The nanobody in this study covers a largely helical surface of its target, a putative modified peptide from the Telluria group. The patch mixes acidic and small polar side chains with aromatic and aliphatic ones, and it takes in a short loop between helices. The sequence shown may be one domain of the full protein.

Target sequence: MTTQPTDSLDTLLDYLASDEAFRERMLGDPVGALGSIGITLDPAQVPAVRSLPSKESIAADRDAIKQKLGGTVGMLPFFLSGKL

Starting nanobody: QVQLVESGGGLVQAGDSLRLSCAASGRTDGPPFMGWFRQALGKEREFVAVINLNIGRTYYTDSVKGRFTISRDNAKNTVYLQMNSLKPEDTAVYYCARQAPHLYGPPNDPGGYGYWGQGTQVTVSS

This is the structural model for those sequences.
Amino acid sequence: MTTQPTDSLDTLLDYLASDEAFRERMLGDPVGALGSIGITLDPAQVPAVRSLPSKESIAADRDAIKQKLGGTVGMLPFFLSGKL
Amino acid sequence: QVQLVESGGGLVQAGDSLRLSCAASGRTDGPPFMGWFRQALGKEREFVAVINLNIGRTYYTDSVKGRFTISRDNAKNTVYLQMNSLKPEDTAVYYCARQAPHLYGPPNDPGGYGYWGQGTQVTVSS
């Protein structure tokens, strides 16, 4: 049995900071993109208008973004809507 | 297609160090994680350490934190695993792995890795 040392928000921010195809999927199909990395987002909570910080901003401000998300996935709808 | 070649394994005593290398060749686009898994005799393959090749972030299984360091040299398409303070429990075949296109997932899940090396044996005697 392997230990699972990574947290889901770190995985999300890694892909958003480093992978353009994943960023495009997050904007177009956030439930599917999050599902691919093990995060369940209720489709009813998906905002109609979506945005993401730039790859560079996520890399530079990672700890602050993670702190605003609060270590949980409950703030992801606000993050996707640009309100974080 | 990506090919991965590991080197640097061997027989050492507890407390010794080893450095593994994994050179990648071929096309390397796709999700950014590359690193090391290991399989001890009679056990399942387990996560050891991975690095995000694009941004340099690293992840380690708990039992190696503080002892192992993964690093990259993107100019050489190579990752390294510096293994210090080796213990008999570290004895295993160490496999290099790289994510394949379209295979996202948690970086410690071997199911997200489509390219694997043949493995290099590390044996740590007490």

All structures and binding outcomes here are computational estimates, and none has been measured. Residues are numbered sequentially along each chain, with no antibody numbering scheme. Every mutation is in the nanobody and is made on the template, meaning the best design so far.

Trial 1. N108 in CDR3 only grazes target Q4, P5 and T6. What does the smaller polar side chain of N108S do?

Result: The mutation is predicted to be neutral, and the starting design remains the template. S108 rests against target T6, and nanobody N52 gains a hydrogen bond to target D14. Position 108 probably contributes little at this edge of the interface.

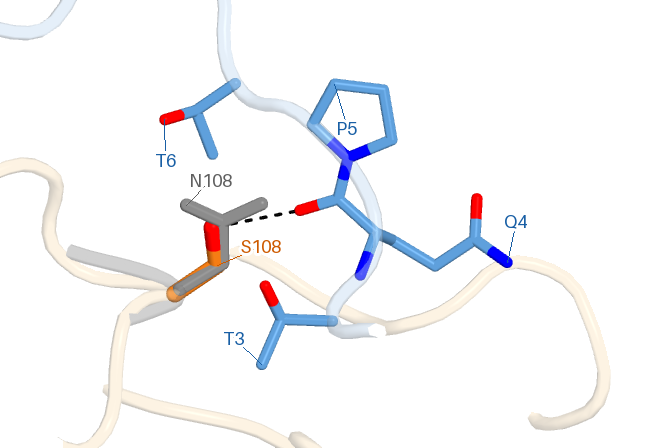
N108S beside target T3, Q4, P5 and T6, with the old side chain gray, the new one orange and target residues blue. In every panel, a dashed line is a polar contact in that particular model; a bond that most other predictions lack is treated as absent in the text.

Trial 2. P106 in CDR3 lies against target I37. How does P106L, which replaces the rigid ring with a branched hydrophobic chain, fare?

Result: It is a predicted gain, and L106 enters the template. The leucine contacts target S8 and T11 in place of I37. Nanobody N52 adds a hydrogen bond to target D14, while nanobody Y59 leaves target D10. Leucine's longer reach may let it fit more closely against the helix.

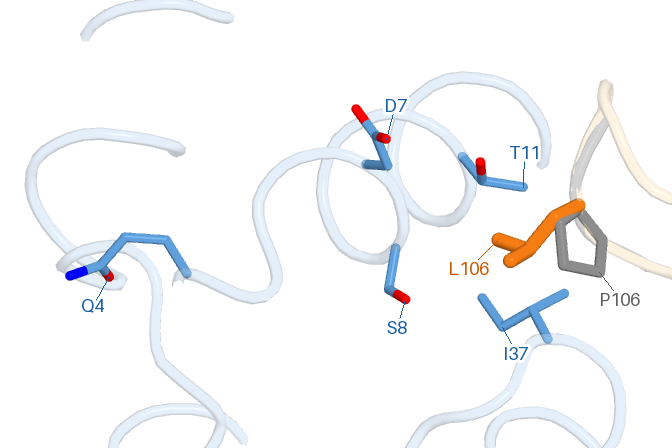
P106L with target D7, S8, T11 and I37.

Trial 3. G105 in CDR3 hydrogen-bonds to target Y15 through its backbone. What happens when G105H gives it a side chain?

Result: No real change is predicted, so the template keeps glycine. H105 makes the same backbone bond, and small contact gains and losses appear elsewhere. A bond made by the main chain need not depend on the side chain, which may explain the tolerance.

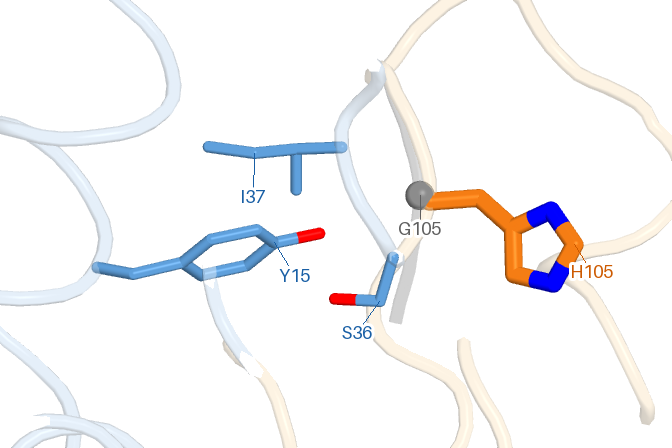
G105H with target Y15, S36 and I37.

Trial 4. R57 in CDR2 forms salt bridges with target D10 and D14, but also lies against the like-charged target R62. What is the effect of removing its charge with R57L?

Result: The mutation is predicted to destabilize the complex greatly. L57 hardly reaches target D14 or R62, and nanobody F33, N52 and I55 also lose their contacts with D14. Attraction to the aspartates seems to be worth more than relief from any repulsion by R62.

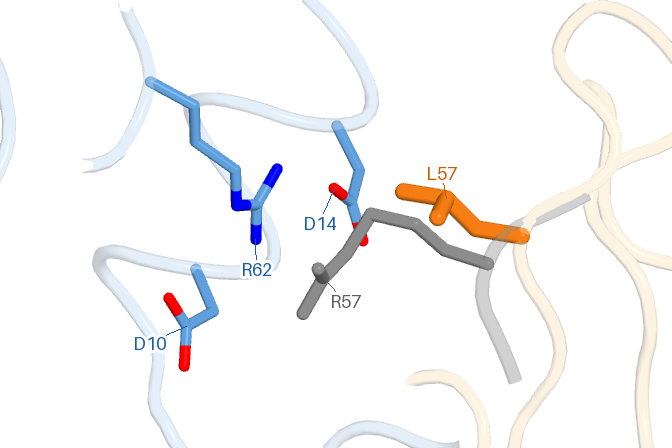
R57L with target D10, D14 and R62.

Trial 5. P31 in CDR1 makes only glancing contact with target Y15 and D19. How does the design respond to the polar ring of P31H?

Result: A large loss is predicted. H31 meets target D19 and hydrogen-bonds to it, but nanobody Y104 gives up its own bond to that aspartate. The new interaction may merely displace an existing one, and removing proline may also loosen the loop.

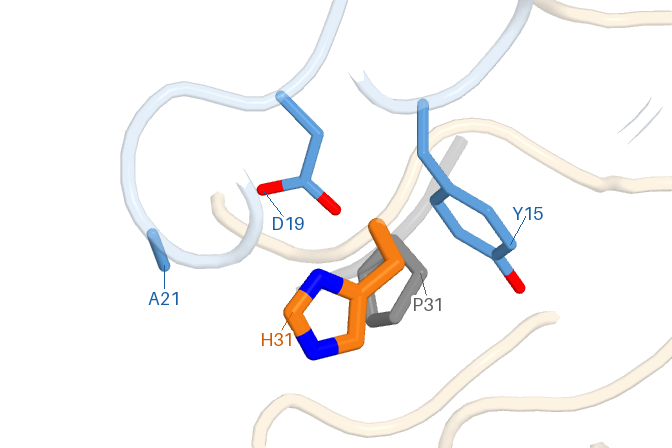
P31H with target Y15, D19 and A21.

Trial 6. Y104 in CDR3 sits against target Y15, D19 and F22 and hydrogen-bonds to D19. What follows when Y104G removes the side chain?

Result: This is predicted to be strongly deleterious. G104 retains just a faint contact with target Y15, and nanobody R57 loses its salt bridge to target D10. Tyrosine probably suits this site because its ring covers aromatic neighbours while its hydroxyl can pair with a carboxylate.

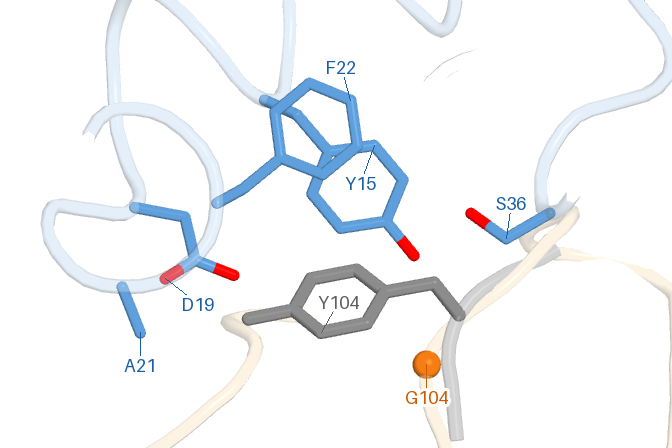
Y104G with target Y15, D19, F22 and S36.

Trial 7. Q99 in CDR3 hydrogen-bonds to target Y15. What comes of Q99M, which is similar in length but nonpolar?

Result: The complex is predicted to be much less stable. M99 scarcely meets target Y15, nanobody P32 loses contact with that tyrosine, and nanobody Y104 loses its bond to target D19. The glutamine amide, which methionine lacks, likely helps organize the contacts around Y15.

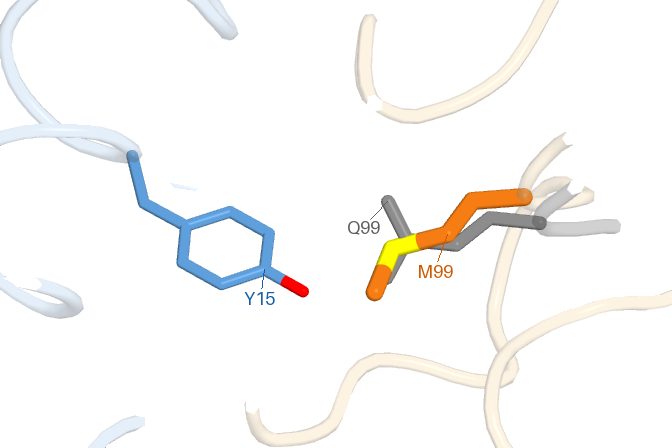
Q99M with target Y15.

Trial 8. Y104T returns to the CDR3 tyrosine that contacts target Y15, D19 and F22. How does a short side chain that still carries a hydroxyl perform?

Result: It brings a large predicted loss, and Y104 stays. T104 still touches target Y15 and F22 and finds a hydrogen bond to target S36, but it has no contact with D19. Taken with the glycine variant, this suggests that the site needs tyrosine's reach and broad ring.

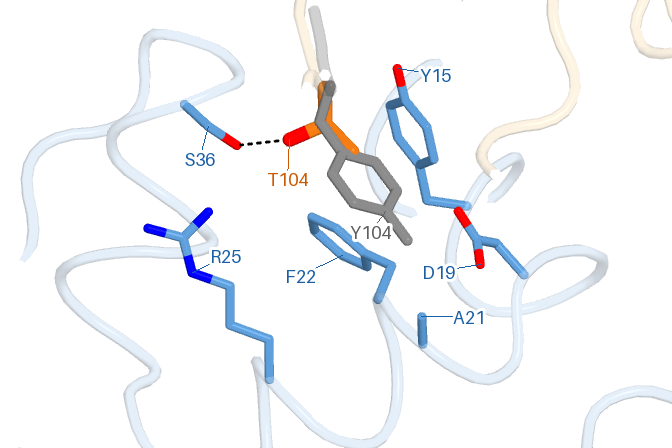
Y104T with target Y15, D19, F22 and S36.

Trial 9. R57Y puts an aromatic ring in place of the CDR2 arginine that pairs with target D10 and D14 beside R62. What is the outcome?

Result: The mutation is predicted to be deleterious, though less so than leucine. Y57 lies against target D14 and R62 and hydrogen-bonds to the backbone of target A59. These contacts may offer partial compensation, but neither uncharged replacement can form the salt bridges, and R57 is retained.

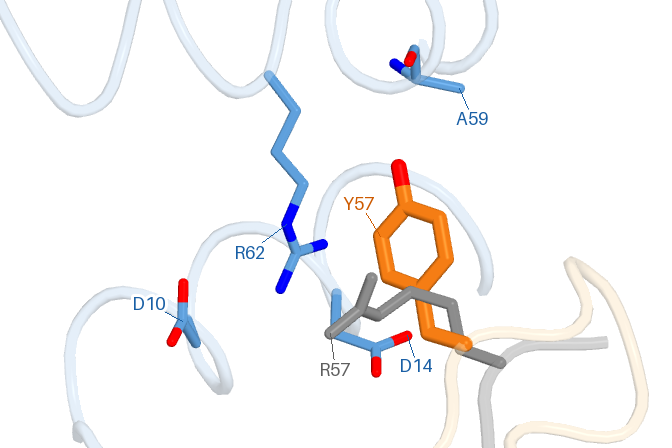
R57Y with target D10, D14, A59 and R62.

Trial 10. P31Y places a large aromatic side chain in CDR1, where proline just brushes target Y15 and D19. How does this affect the complex?

Result: It is predicted to be highly destabilizing. The modelled placement of the nanobody is too uncertain for any new contacts to be described. Crowding or a change in loop shape could be responsible, but both are conjecture.

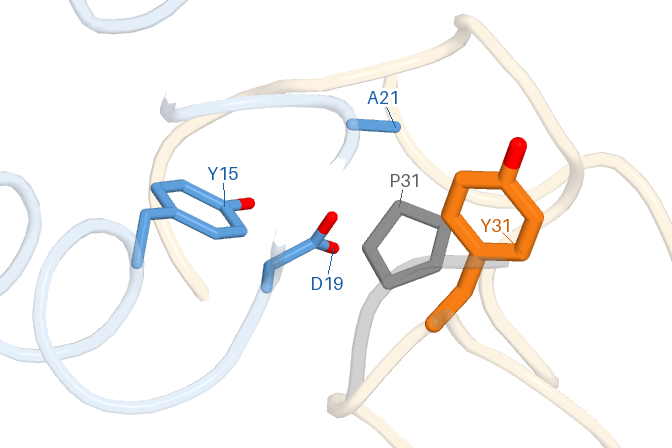
P31Y with target Y15, D19 and A21.

Trial 11. In the template, N52 in CDR2 hydrogen-bonds to target D14 and S18. What does N52G do?

Result: The prediction is a large loss. G52 has no lasting contact with the target, nanobody I55 comes away from target S18, and nanobody Y59 no longer rests on target D14. Asparagine's compact amide appears well matched to these polar groups and may steady its CDR2 neighbours.

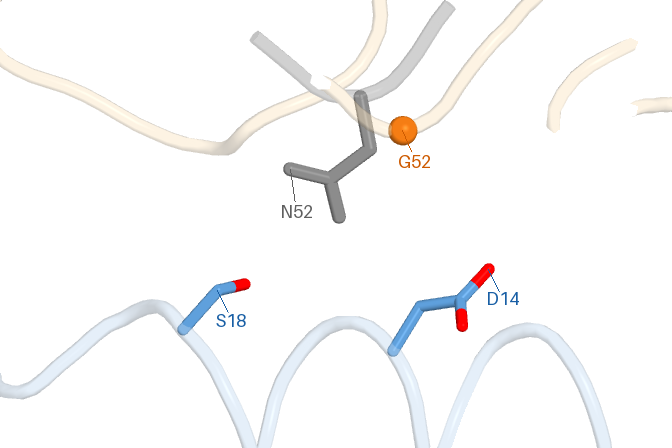
N52G with target D14 and S18.

Trial 12. P32 in CDR1 rests on target Y15. How does the bulkier hydrophobic side chain of P32I compare?

Result: P32I is predicted to be deleterious, so proline stays. I32 keeps the contact with target Y15 and adds one with D19, while nanobody I55 loses target S18. A nonpolar group beside a carboxylate may offer little in return for giving up proline's backbone constraint.

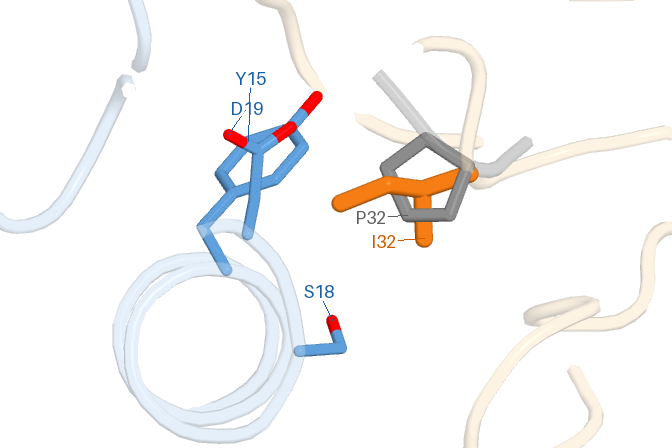
P32I with target Y15, S18 and D19.

Trial 13. P31L tries an aliphatic side chain at the CDR1 position that lightly touches target Y15 and D19. What is predicted?

Result: Another large loss is predicted. L31 makes the same marginal contacts as proline, yet nanobody N52 and I55 both lose target S18. With histidine, tyrosine and leucine all heavily disfavored, P31 probably matters for the shape or compactness it gives the loop.

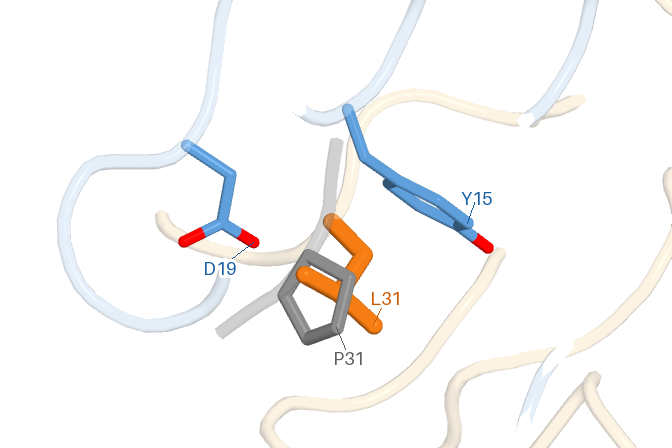
P31L with target Y15 and D19.

Trial 14. G112 in CDR3 makes no persistent contact with the target. What is the effect of adding a methyl group with G112A?

Result: The mutation is predicted to be beneficial, and A112 joins L106 in the template. Alanine also stays clear of the target, and the contacts offer no explanation. One possibility is that it restricts the loop to shapes suited to binding.

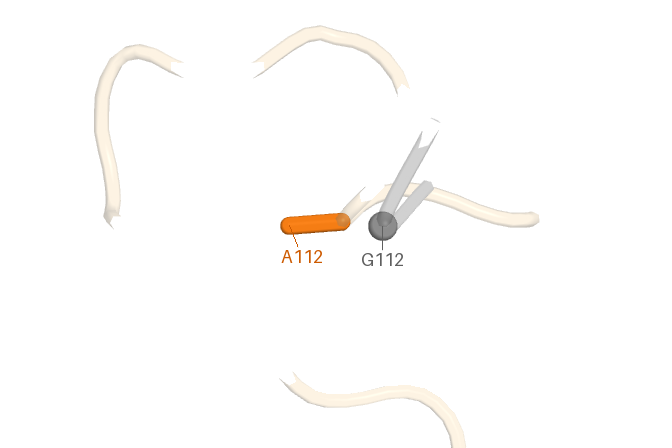
G112A, with no target residue close enough to be drawn.

Trial 15. Y59 in CDR2 contacts target T6 and D14 and hydrogen-bonds to D14. What happens when Y59R brings a positive charge here?

Result: The exchange is predicted to be neutral, and the template keeps Y59. R59 touches target D10, hydrogen-bonds to T11 and forms a salt bridge with D14. Nanobody N52 and I55 lose their contacts with D14, so the gains and losses may cancel.

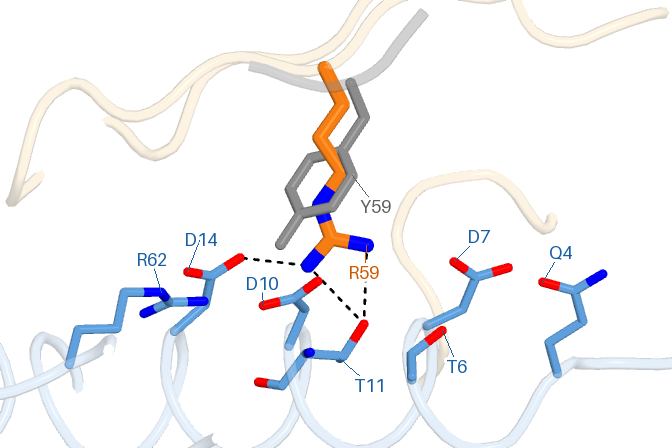
Y59R with target T6, D10, T11 and D14.

Trial 16. F33 in CDR1 lies against target D14 and Y15. How does the smaller, nonaromatic side chain of F33L fare?

Result: Predicted binding is essentially unchanged, and F33 is kept. L33 holds on to target Y15 but not D14, while nanobody L106 picks up target I37. Hydrophobic contact with Y15 may be enough here, even without a ring.

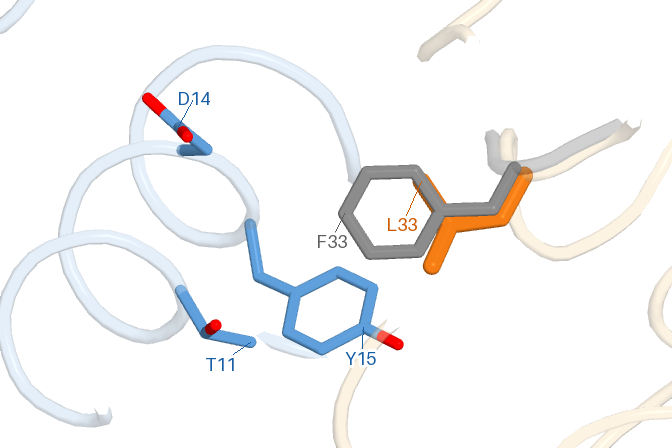
F33L with target T11, D14 and Y15.

Trial 17. P107 in CDR3 contacts target T6 and T11. What does P107F, with its large aromatic side chain, do?

Result: It is predicted to stabilize the complex and is carried into the template. F107 lies against target D7 and makes a backbone hydrogen bond to target T11, while nanobody Y59 gains a hydrogen bond to target R62. Replacing proline frees a backbone NH, which may contribute along with the ring's added surface.

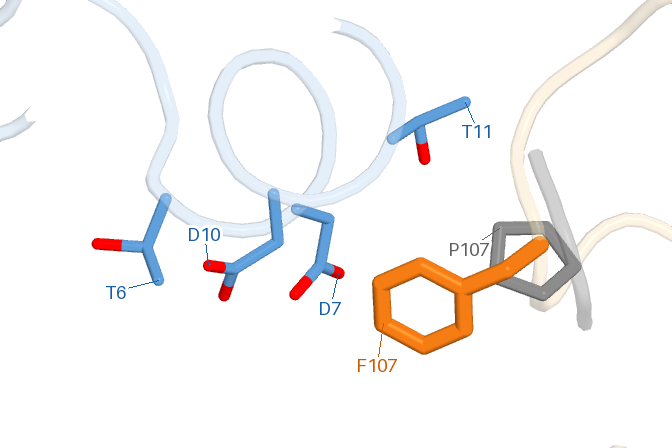
P107F with target T6, D7, D10 and T11.

Trial 18. N52 in CDR2 now rests against target D14 as well as hydrogen-bonding to D14 and S18. What is the effect of N52Y?

Result: The mutation is predicted to be strongly deleterious, and N52 remains. Y52 touches target D14 but makes neither hydrogen bond. Nanobody F33 and I55 lose D14, and nanobody Y104 loses its bond to target D19. Glycine and tyrosine both forfeit the amide's bonds, pointing to a need for a small polar side chain.

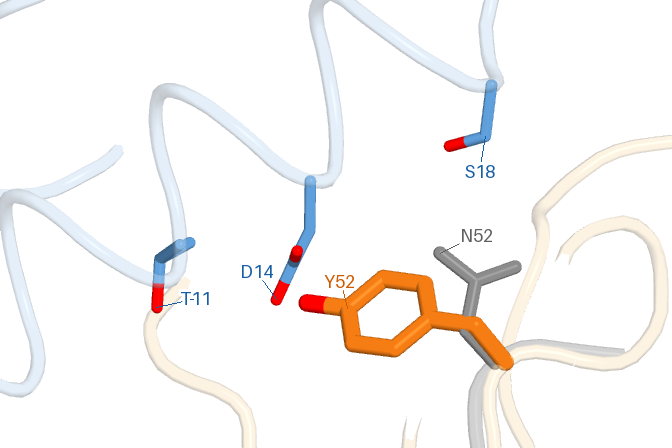
N52Y with target T11, D14 and S18.

The best design overall carries P106L, G112A and P107F, all in CDR3. Together they give a large predicted gain over the starting nanobody, with a confidently modelled interface.

Final nanobody: QVQLVESGGGLVQAGDSLRLSCAASGRTDGPPFMGWFRQALGKEREFVAVINLNIGRTYYTDSVKGRFTISRDNAKNTVYLQMNSLKPEDTAVYYCARQAPHLYGLFNDPGAYGYWGQGTQVTVSS

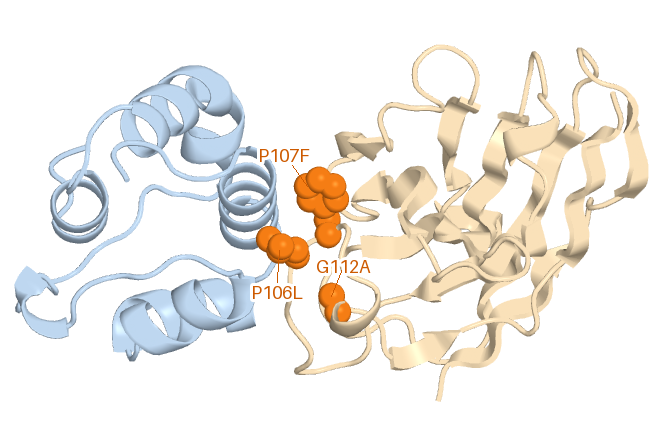
The whole final complex, with the target pale blue, the nanobody pale orange and the side chains that differ from the start as orange spheres.

For this target, the predictions favor a binder that engages D14, Y15, S18 and D19 with well-matched polar groups. On the nanobody, that means a positive charge at R57 for target D14, a compact amide at N52 for target D14 and S18, and an amide at Q99 for target Y15. Y104 supplies the ring and hydroxyl that span target Y15, F22 and D19.

The predicted gains at the interface come from larger hydrophobic side chains in CDR3, with L106 against target S8 and I37 and F107 against target D7. Away from the target, alanine is preferred to glycine at 112. Nanobody positions 33, 59, 105 and 108 each accept the one alternative tried, without predicted benefit.

The changes to avoid, by these predictions, are replacing the CDR1 prolines P31 and P32, neutralizing R57, shortening Y104 and removing the amide of N52 or Q99. A new contact is a poor guide on its own, since it can displace an interaction the complex already has.